# A nanobody against a DUF6894 domain-containing protein

The binder covers a surface of the DUF6894 domain-containing protein where a helix lies beside strands and loops. Aromatic and aliphatic side chains share this surface with many acidic residues and a few arginines. All structures and binding effects here are computed, not measured, and may be mistaken.

Target sequence: MLRYFFDIRDGTGLYPDEEGLEFPDQRSAEMEAARTLGELARDFAALDDRHDVAIEVRTEDGAVFKAAFIFETRHPRQ

Starting nanobody: DVQLVESGGGLVQPGGSLRLSCAASESILSVISVAWYRQGPGEQRELVAVIVLEDLTRYADSVKGRFTISRDNAKNMVYLLMSNLRPEDTAVYYCNRGSREPWGQGTQVTVSS

In silico complex, binder last:
Amino acid sequence: MLRYFFDIRDGTGLYPDEEGLEFPDQRSAEMEAARTLGELARDFAALDDRHDVAIEVRTEDGAVFKAAFIFETRHPRQ
Amino acid sequence: DVQLVESGGGLVQPGGSLRLSCAASESILSVISVAWYRQGPGEQRELVAVIVLEDLTRYADSVKGRFTISRDNAKNMVYLLMSNLRPEDTAVYYCNRGSREPWGQGTQVTVSS
């Protein structure tokens, strides 16, 4: 059982998670990060806030993994 | 999953203010993101405001500058402070985390002369 901190990064900066959540293993933390990221992407899109958003996950021993939703618009040609 | 219960709605005059409360049935610490939604008569539910962690907030354009979302982890509460209310703000207001089922009962806000 370890405490994982889910820092949020978007175009306006880094928002640290000071509380954290406990999980039995990293796989469980990865699943929660994926679920949270999907929810944020939907909410931000609904508010016409189409920017990248990332969850940067750490423990007290340092960085563990990152996940990101990339919203990128390109021209249909070229 | 954490259950969220809305309260604080009522009848208010145009230009008035209300504060809605979203109480968590368990620890709000397991909830990274909470949002308020509203549904007017004959309308689909629309996102109004979201708070992520302590202070990452975003608002629908229709309520920017009038509504403020905030979070109190120690009290297991999220609030929506609504100011300068207008008749078009009349709706049932819901709080939720990422549109997860089930939705609460909501709290009715009616803005009328």

Residues are numbered sequentially along each chain, without an antibody scheme. Every edit is to the binder, and each mutant is made from and compared with the baseline, the best design so far.

## CDR2 and the target's strands

What does L53G do in CDR2? The calculation disfavors it. Leucine rests against target I8, Y15 and D17, whereas glycine keeps no lasting contact. Binder L29 also leaves target E19. New contacts elsewhere, including a salt bridge from binder R97 to target E32, apparently cannot replace the lost packing.

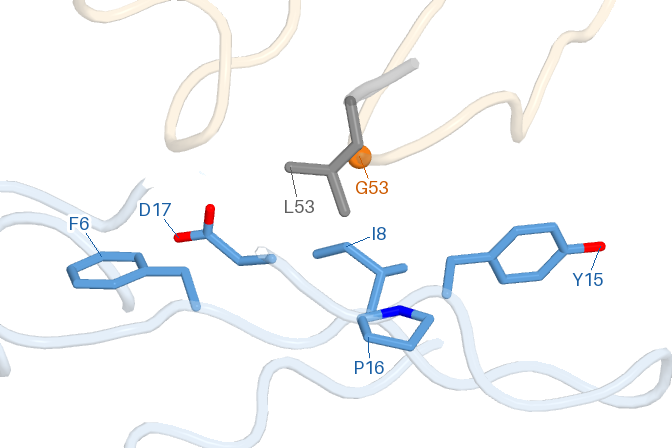
L53G is shown near target I8, Y15 and D17, with the old side chain gray, the new residue orange and target residues blue. Only one of the repeated predictions is pictured each time, with dashes for its possible hydrogen bonds; the description keeps to bonds found in a majority of the models.

How does L29F+L56A+S99D fare, with an edit in each CDR? It is predicted to be strongly deleterious. L29 lies against target E19, but phenylalanine only grazes E19 and L21. A56 still meets target Y15, and D99, like serine, only brushes target R42. This mutant alone cannot separate the edits' effects.

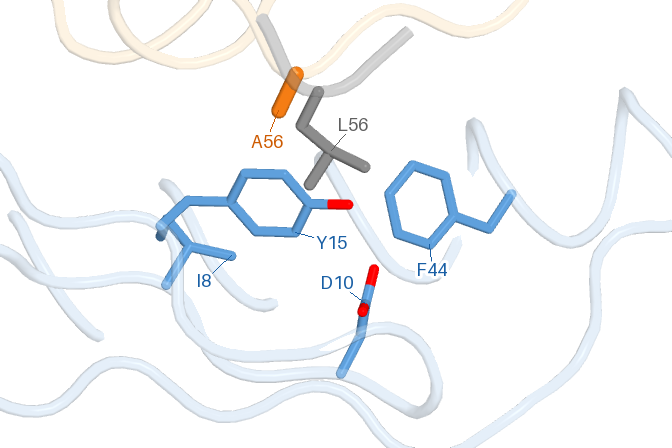
L56A is shown with target I8, D10, Y15 and F44.

What follows from Y59E in CDR2? The predicted effect is neutral. Both side chains only skim target L47, which may explain why exchanging a ring for a charge matters so little.

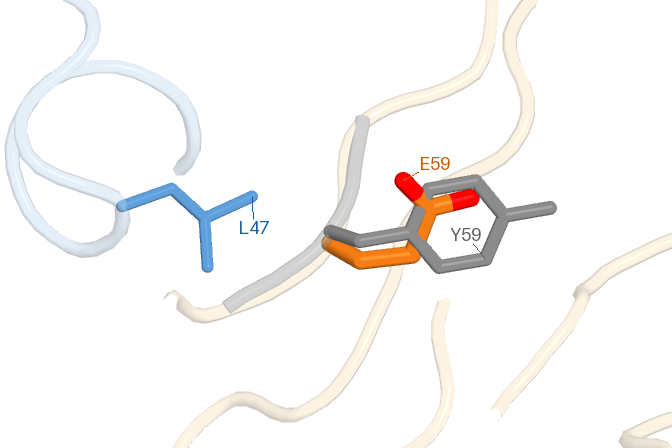
Y59E appears beside target L47.

## CDR3 and the target's helix

What happens with G98L in CDR3? The calculation strongly disfavors it. The backbone hydrogen bond to target R42 survives, and leucine adds packing against target E39 and L40. These contacts do not explain the penalty.

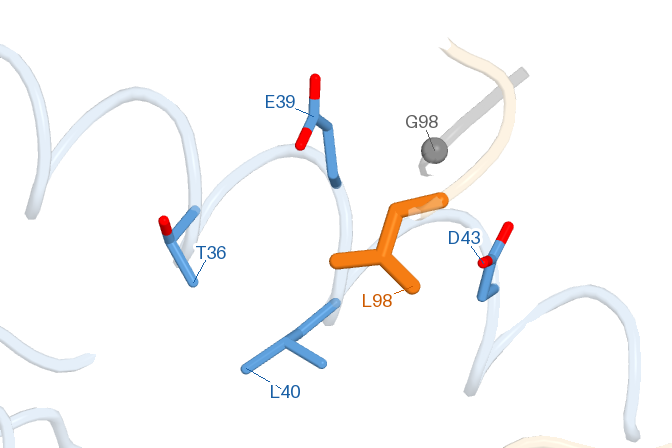
G98L is shown among target T36, E39, L40 and D43.

And G98F, at the same position? This mutant is predicted to be neutral, so glycine stays. Phenylalanine keeps the bond to target R42 and lies against T36, E39 and L40. Bulk alone therefore cannot explain the leucine result. Perhaps a flat ring suits this helix better than a branched chain.

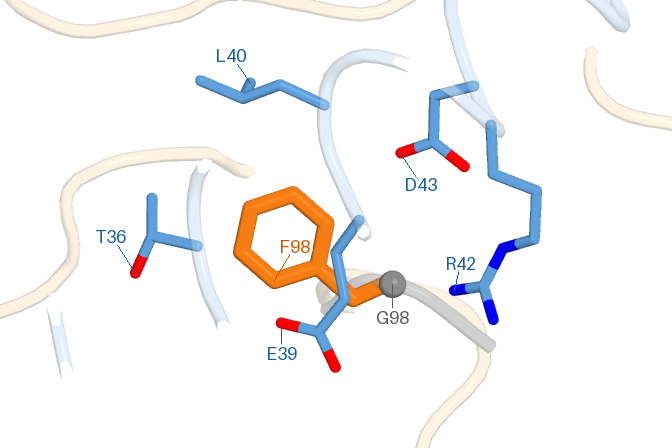
G98F is shown with target T36, E39, L40, R42 and D43.

What comes of V50D+S99A+R100K, spanning CDR2 and CDR3? It is strongly disfavored, and the calculation finds no reliable placement for the binder. In the baseline, V50 lightly touches target D43, F44 and L47, S99 brushes target R42, and R100 forms a salt bridge with target E39. Aspartate could be costly beside acidic and nonpolar residues, but its effect is not isolated.

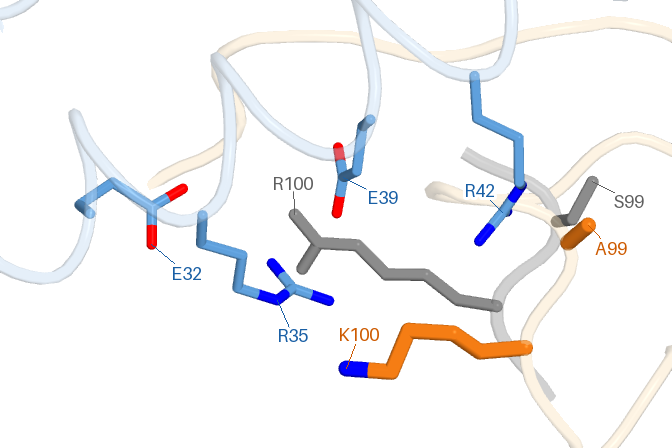
R100K and S99A appear with target E32, R35, E39 and R42.

How does R97L in CDR3 compare? It is predicted to be deleterious. Arginine makes only glancing contact with target E32 and E39, and leucine makes none that persists. Binder G98 also loses its bond to target R42, so the cost may be partly indirect, through the loop's position.

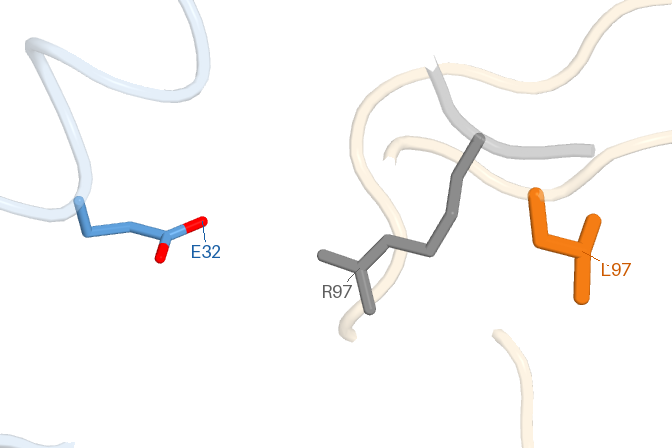
R97L is shown near target E32.

## The nonpolar patch and its charged borders

What is the effect of I32M+V52I+G98L, across the three CDRs? The calculation strongly disfavors it and yields no dependable complex. In the baseline, I32 sits against target F6 and T36, V52 meets target L40 and F44, and G98 bonds to target R42. Since G98L is strongly disfavored alone, this says little about the other edits.

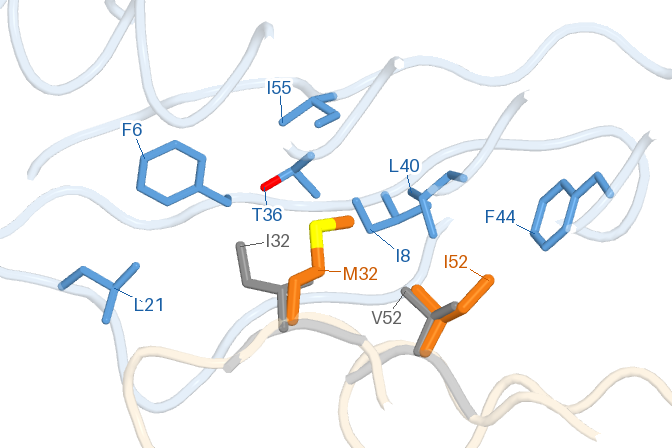
I32M and V52I, laid onto the baseline's pose, appear with target F6, T36, L40 and F44.

What does R58I do in CDR2? The prediction is deleterious. Arginine forms salt bridges with target D10 and D49 while leaning on F44, and isoleucine retains only the F44 contact. The binder shifts, gaining CDR1 contacts but separating its L53 from target Y15 and breaking G98's bond to target R42. Positive charge here probably helps anchor the pose.

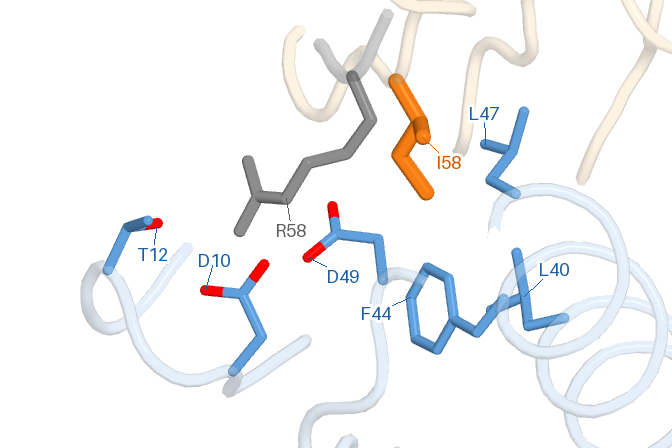
R58I is shown with target D10, F44, L47 and D49.

How does R100W fare in CDR3? It is disfavored by the calculation. Arginine pairs with target E39 and lies against target R35 despite their like charges, while tryptophan scarcely reaches either. Target R42 trades its bond with binder G98 for one with S99. The salt bridge and packing seem to outweigh any relief from repulsion.

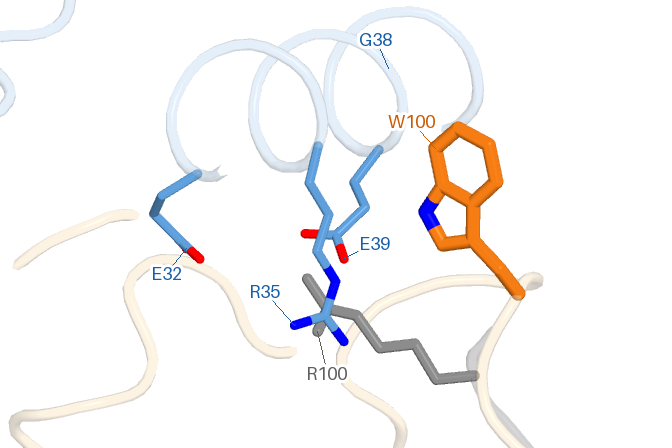
R100W appears with target E32, R35, G38 and E39.

What about V52L+L56M+R97Y, in CDR2 and CDR3? A strongly deleterious effect is predicted. L52 keeps target L40 and gains I8 but loses F44. M56 adds target I8 to the Y15 contact, and Y97 gives up arginine's faint contacts with target E32 and E39. Losing F44 may matter, though no edit can be singled out.

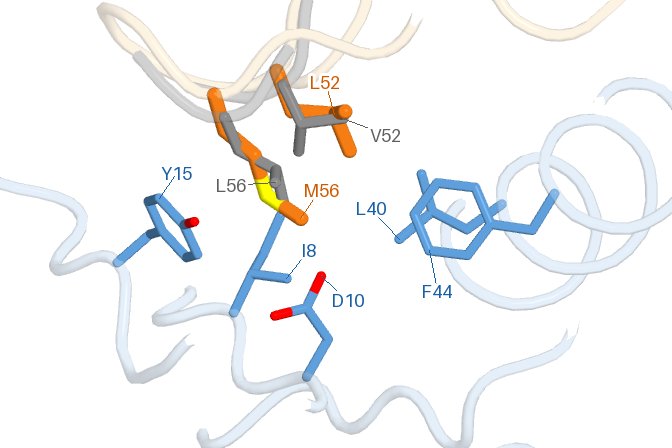
L56M and V52L are shown with target I8, Y15, L40 and F44.

Where does L29Y+D55K+R58N stand, in CDR1 and CDR2? The calculation disfavors it heavily. Y29 retains contact with target E19, and K55 meets target Y15 more fully than aspartate does. N58 touches target F44 and L47 and hydrogen-bonds to D49, but the salt bridges disappear, as does binder G98's bond to target R42. This resembles R58I, although the other edits may contribute.

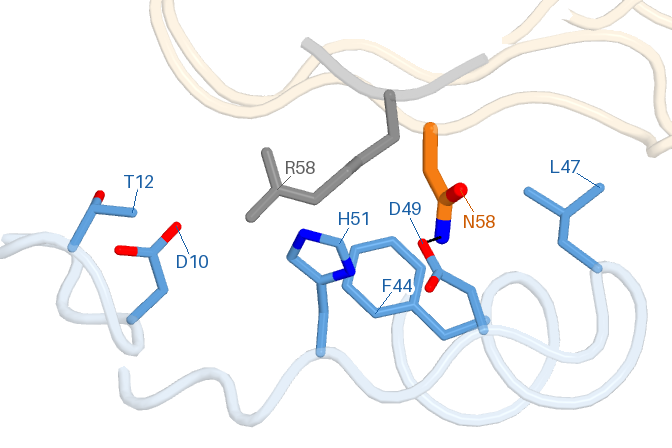
R58N is shown among target D10, F44, L47 and D49.

What does the CDR2 edit L56A do alone? It is predicted to be strongly deleterious. Alanine still touches target Y15, but binder V52 loses target L40, and binder G98 loses its bond to target R42. Leucine's bulk may help seat the wider interface. This edit could also account for the outcome of L29F+L56A+S99D.

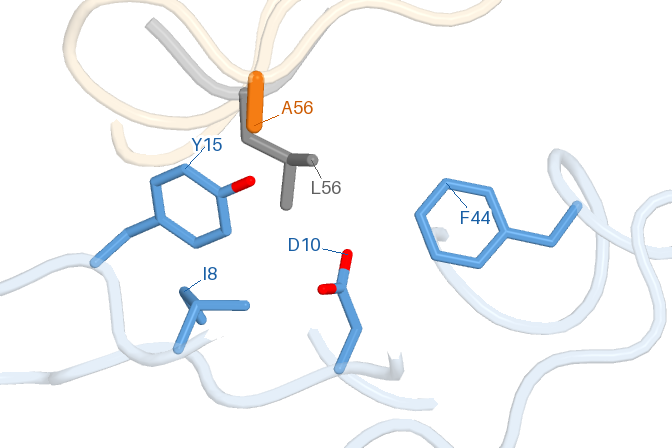
L56A appears beside target I8, D10, Y15 and F44.

## Along the rim and inward

What results from L29A+R97E+S99G, in CDR1 and CDR3? The calculation favors this mutant, which becomes the baseline. A29 keeps the contact with target E19, E97 grazes target E39 but no longer E32, and G99, like serine, skims target R42. Binder V52 gains target I8, but that also occurs in disfavored mutants. The contacts offer no clear explanation, and the credit belongs to the set.

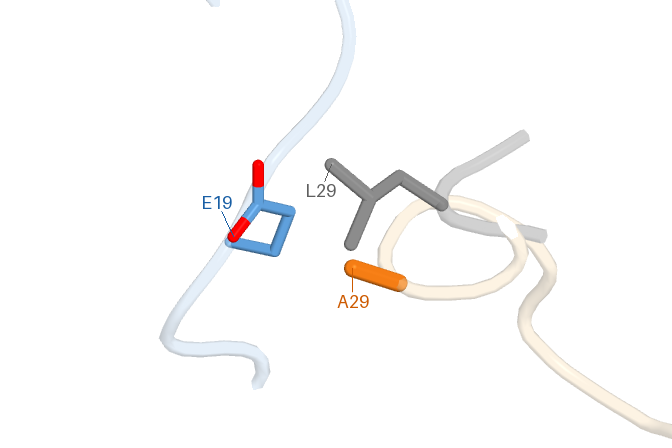
L29A is shown beside target E19.

How does Y59F in CDR2 affect this baseline? It is predicted to be neutral and is not kept. With or without its hydroxyl, the ring hardly meets target L47. Binder V52 loses target I8 and binder D61 approaches the like-charged target D48, with little net effect.

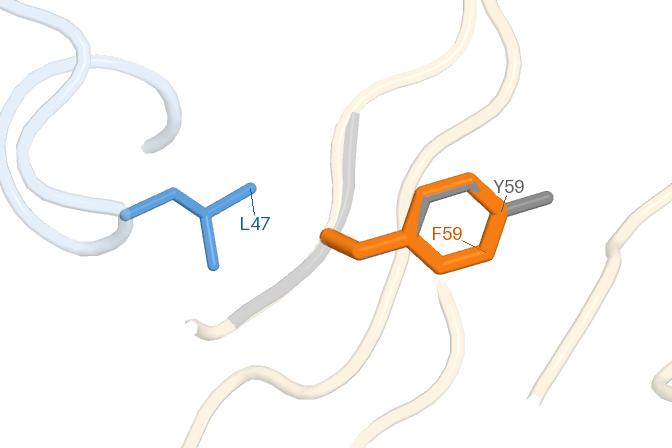
Y59F is shown near target L47.

What does R58K do in CDR2? It is predicted to be beneficial and joins the baseline. Just before this edit, arginine contacts target F44 and bridges only to D10. Lysine keeps these contacts and adds a salt bridge and packing with target D49. Its shorter, still positive side chain may fit better between the aspartates.

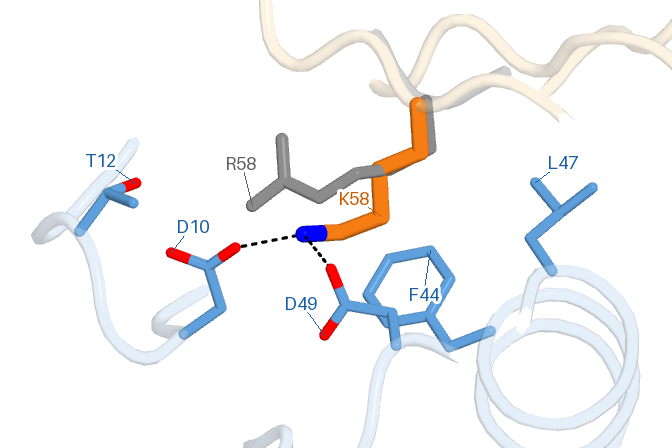
R58K appears with target D10, F44, L47 and D49.

How does I32V fare in CDR1? The calculation is indifferent to it, so isoleucine stays. Valine preserves the contacts with target F6 and T36 and adds I8, suggesting that either branched nonpolar residue suits this site.

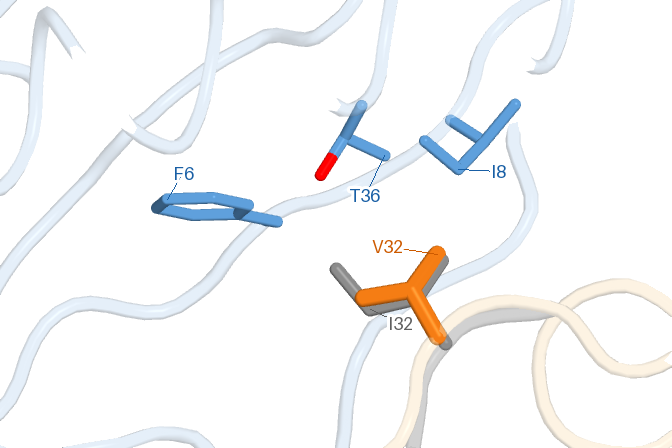
I32V is shown with target F6, I8 and T36.

## What the target wants

The best design carries L29A+R58K+R97E+S99G, and the calculation strongly favors it over the start, with a confidently predicted interface.

Final sequence: DVQLVESGGGLVQPGGSLRLSCAASESIASVISVAWYRQGPGEQRELVAVIVLEDLTKYADSVKGRFTISRDNAKNMVYLLMSNLRPEDTAVYYCNEGGREPWGQGTQVTVSS

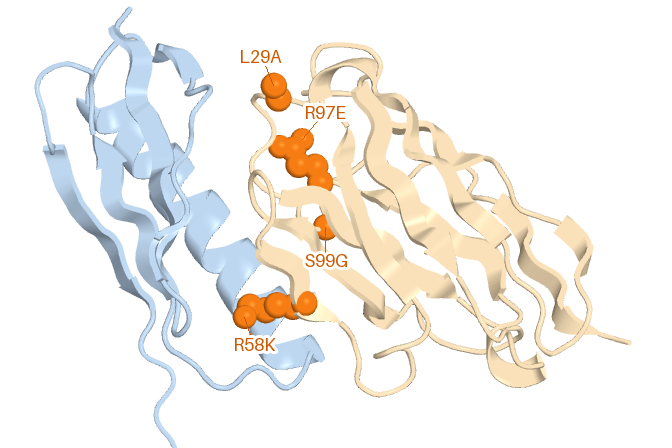
The final complex shows the target in pale blue, the binder in pale orange and side chains that differ from the start as orange spheres.

The predictions favor a nonpolar CDR2 face, with binder V52, L53 and L56 covering target I8, Y15, L40 and F44. Nearby, isoleucine or valine at binder position 32 suits target F6 and T36. They also favor well-placed positive charges: lysine at binder position 58 between target D10 and D49, and arginine at 100, which pairs with target E32 and E39 in the final model. Glycine or phenylalanine serves at binder position 98, whose backbone bonds to target R42. Binder A29, E97 and G99 are favored as a group, while position 59 tolerates both replacements tried.

The predictions argue against trimming binder L53 or L56, removing the charge at 58 or 100, and placing leucine at 97 or 98. Extra contacts alone are a poor guide to predicted binding on this surface.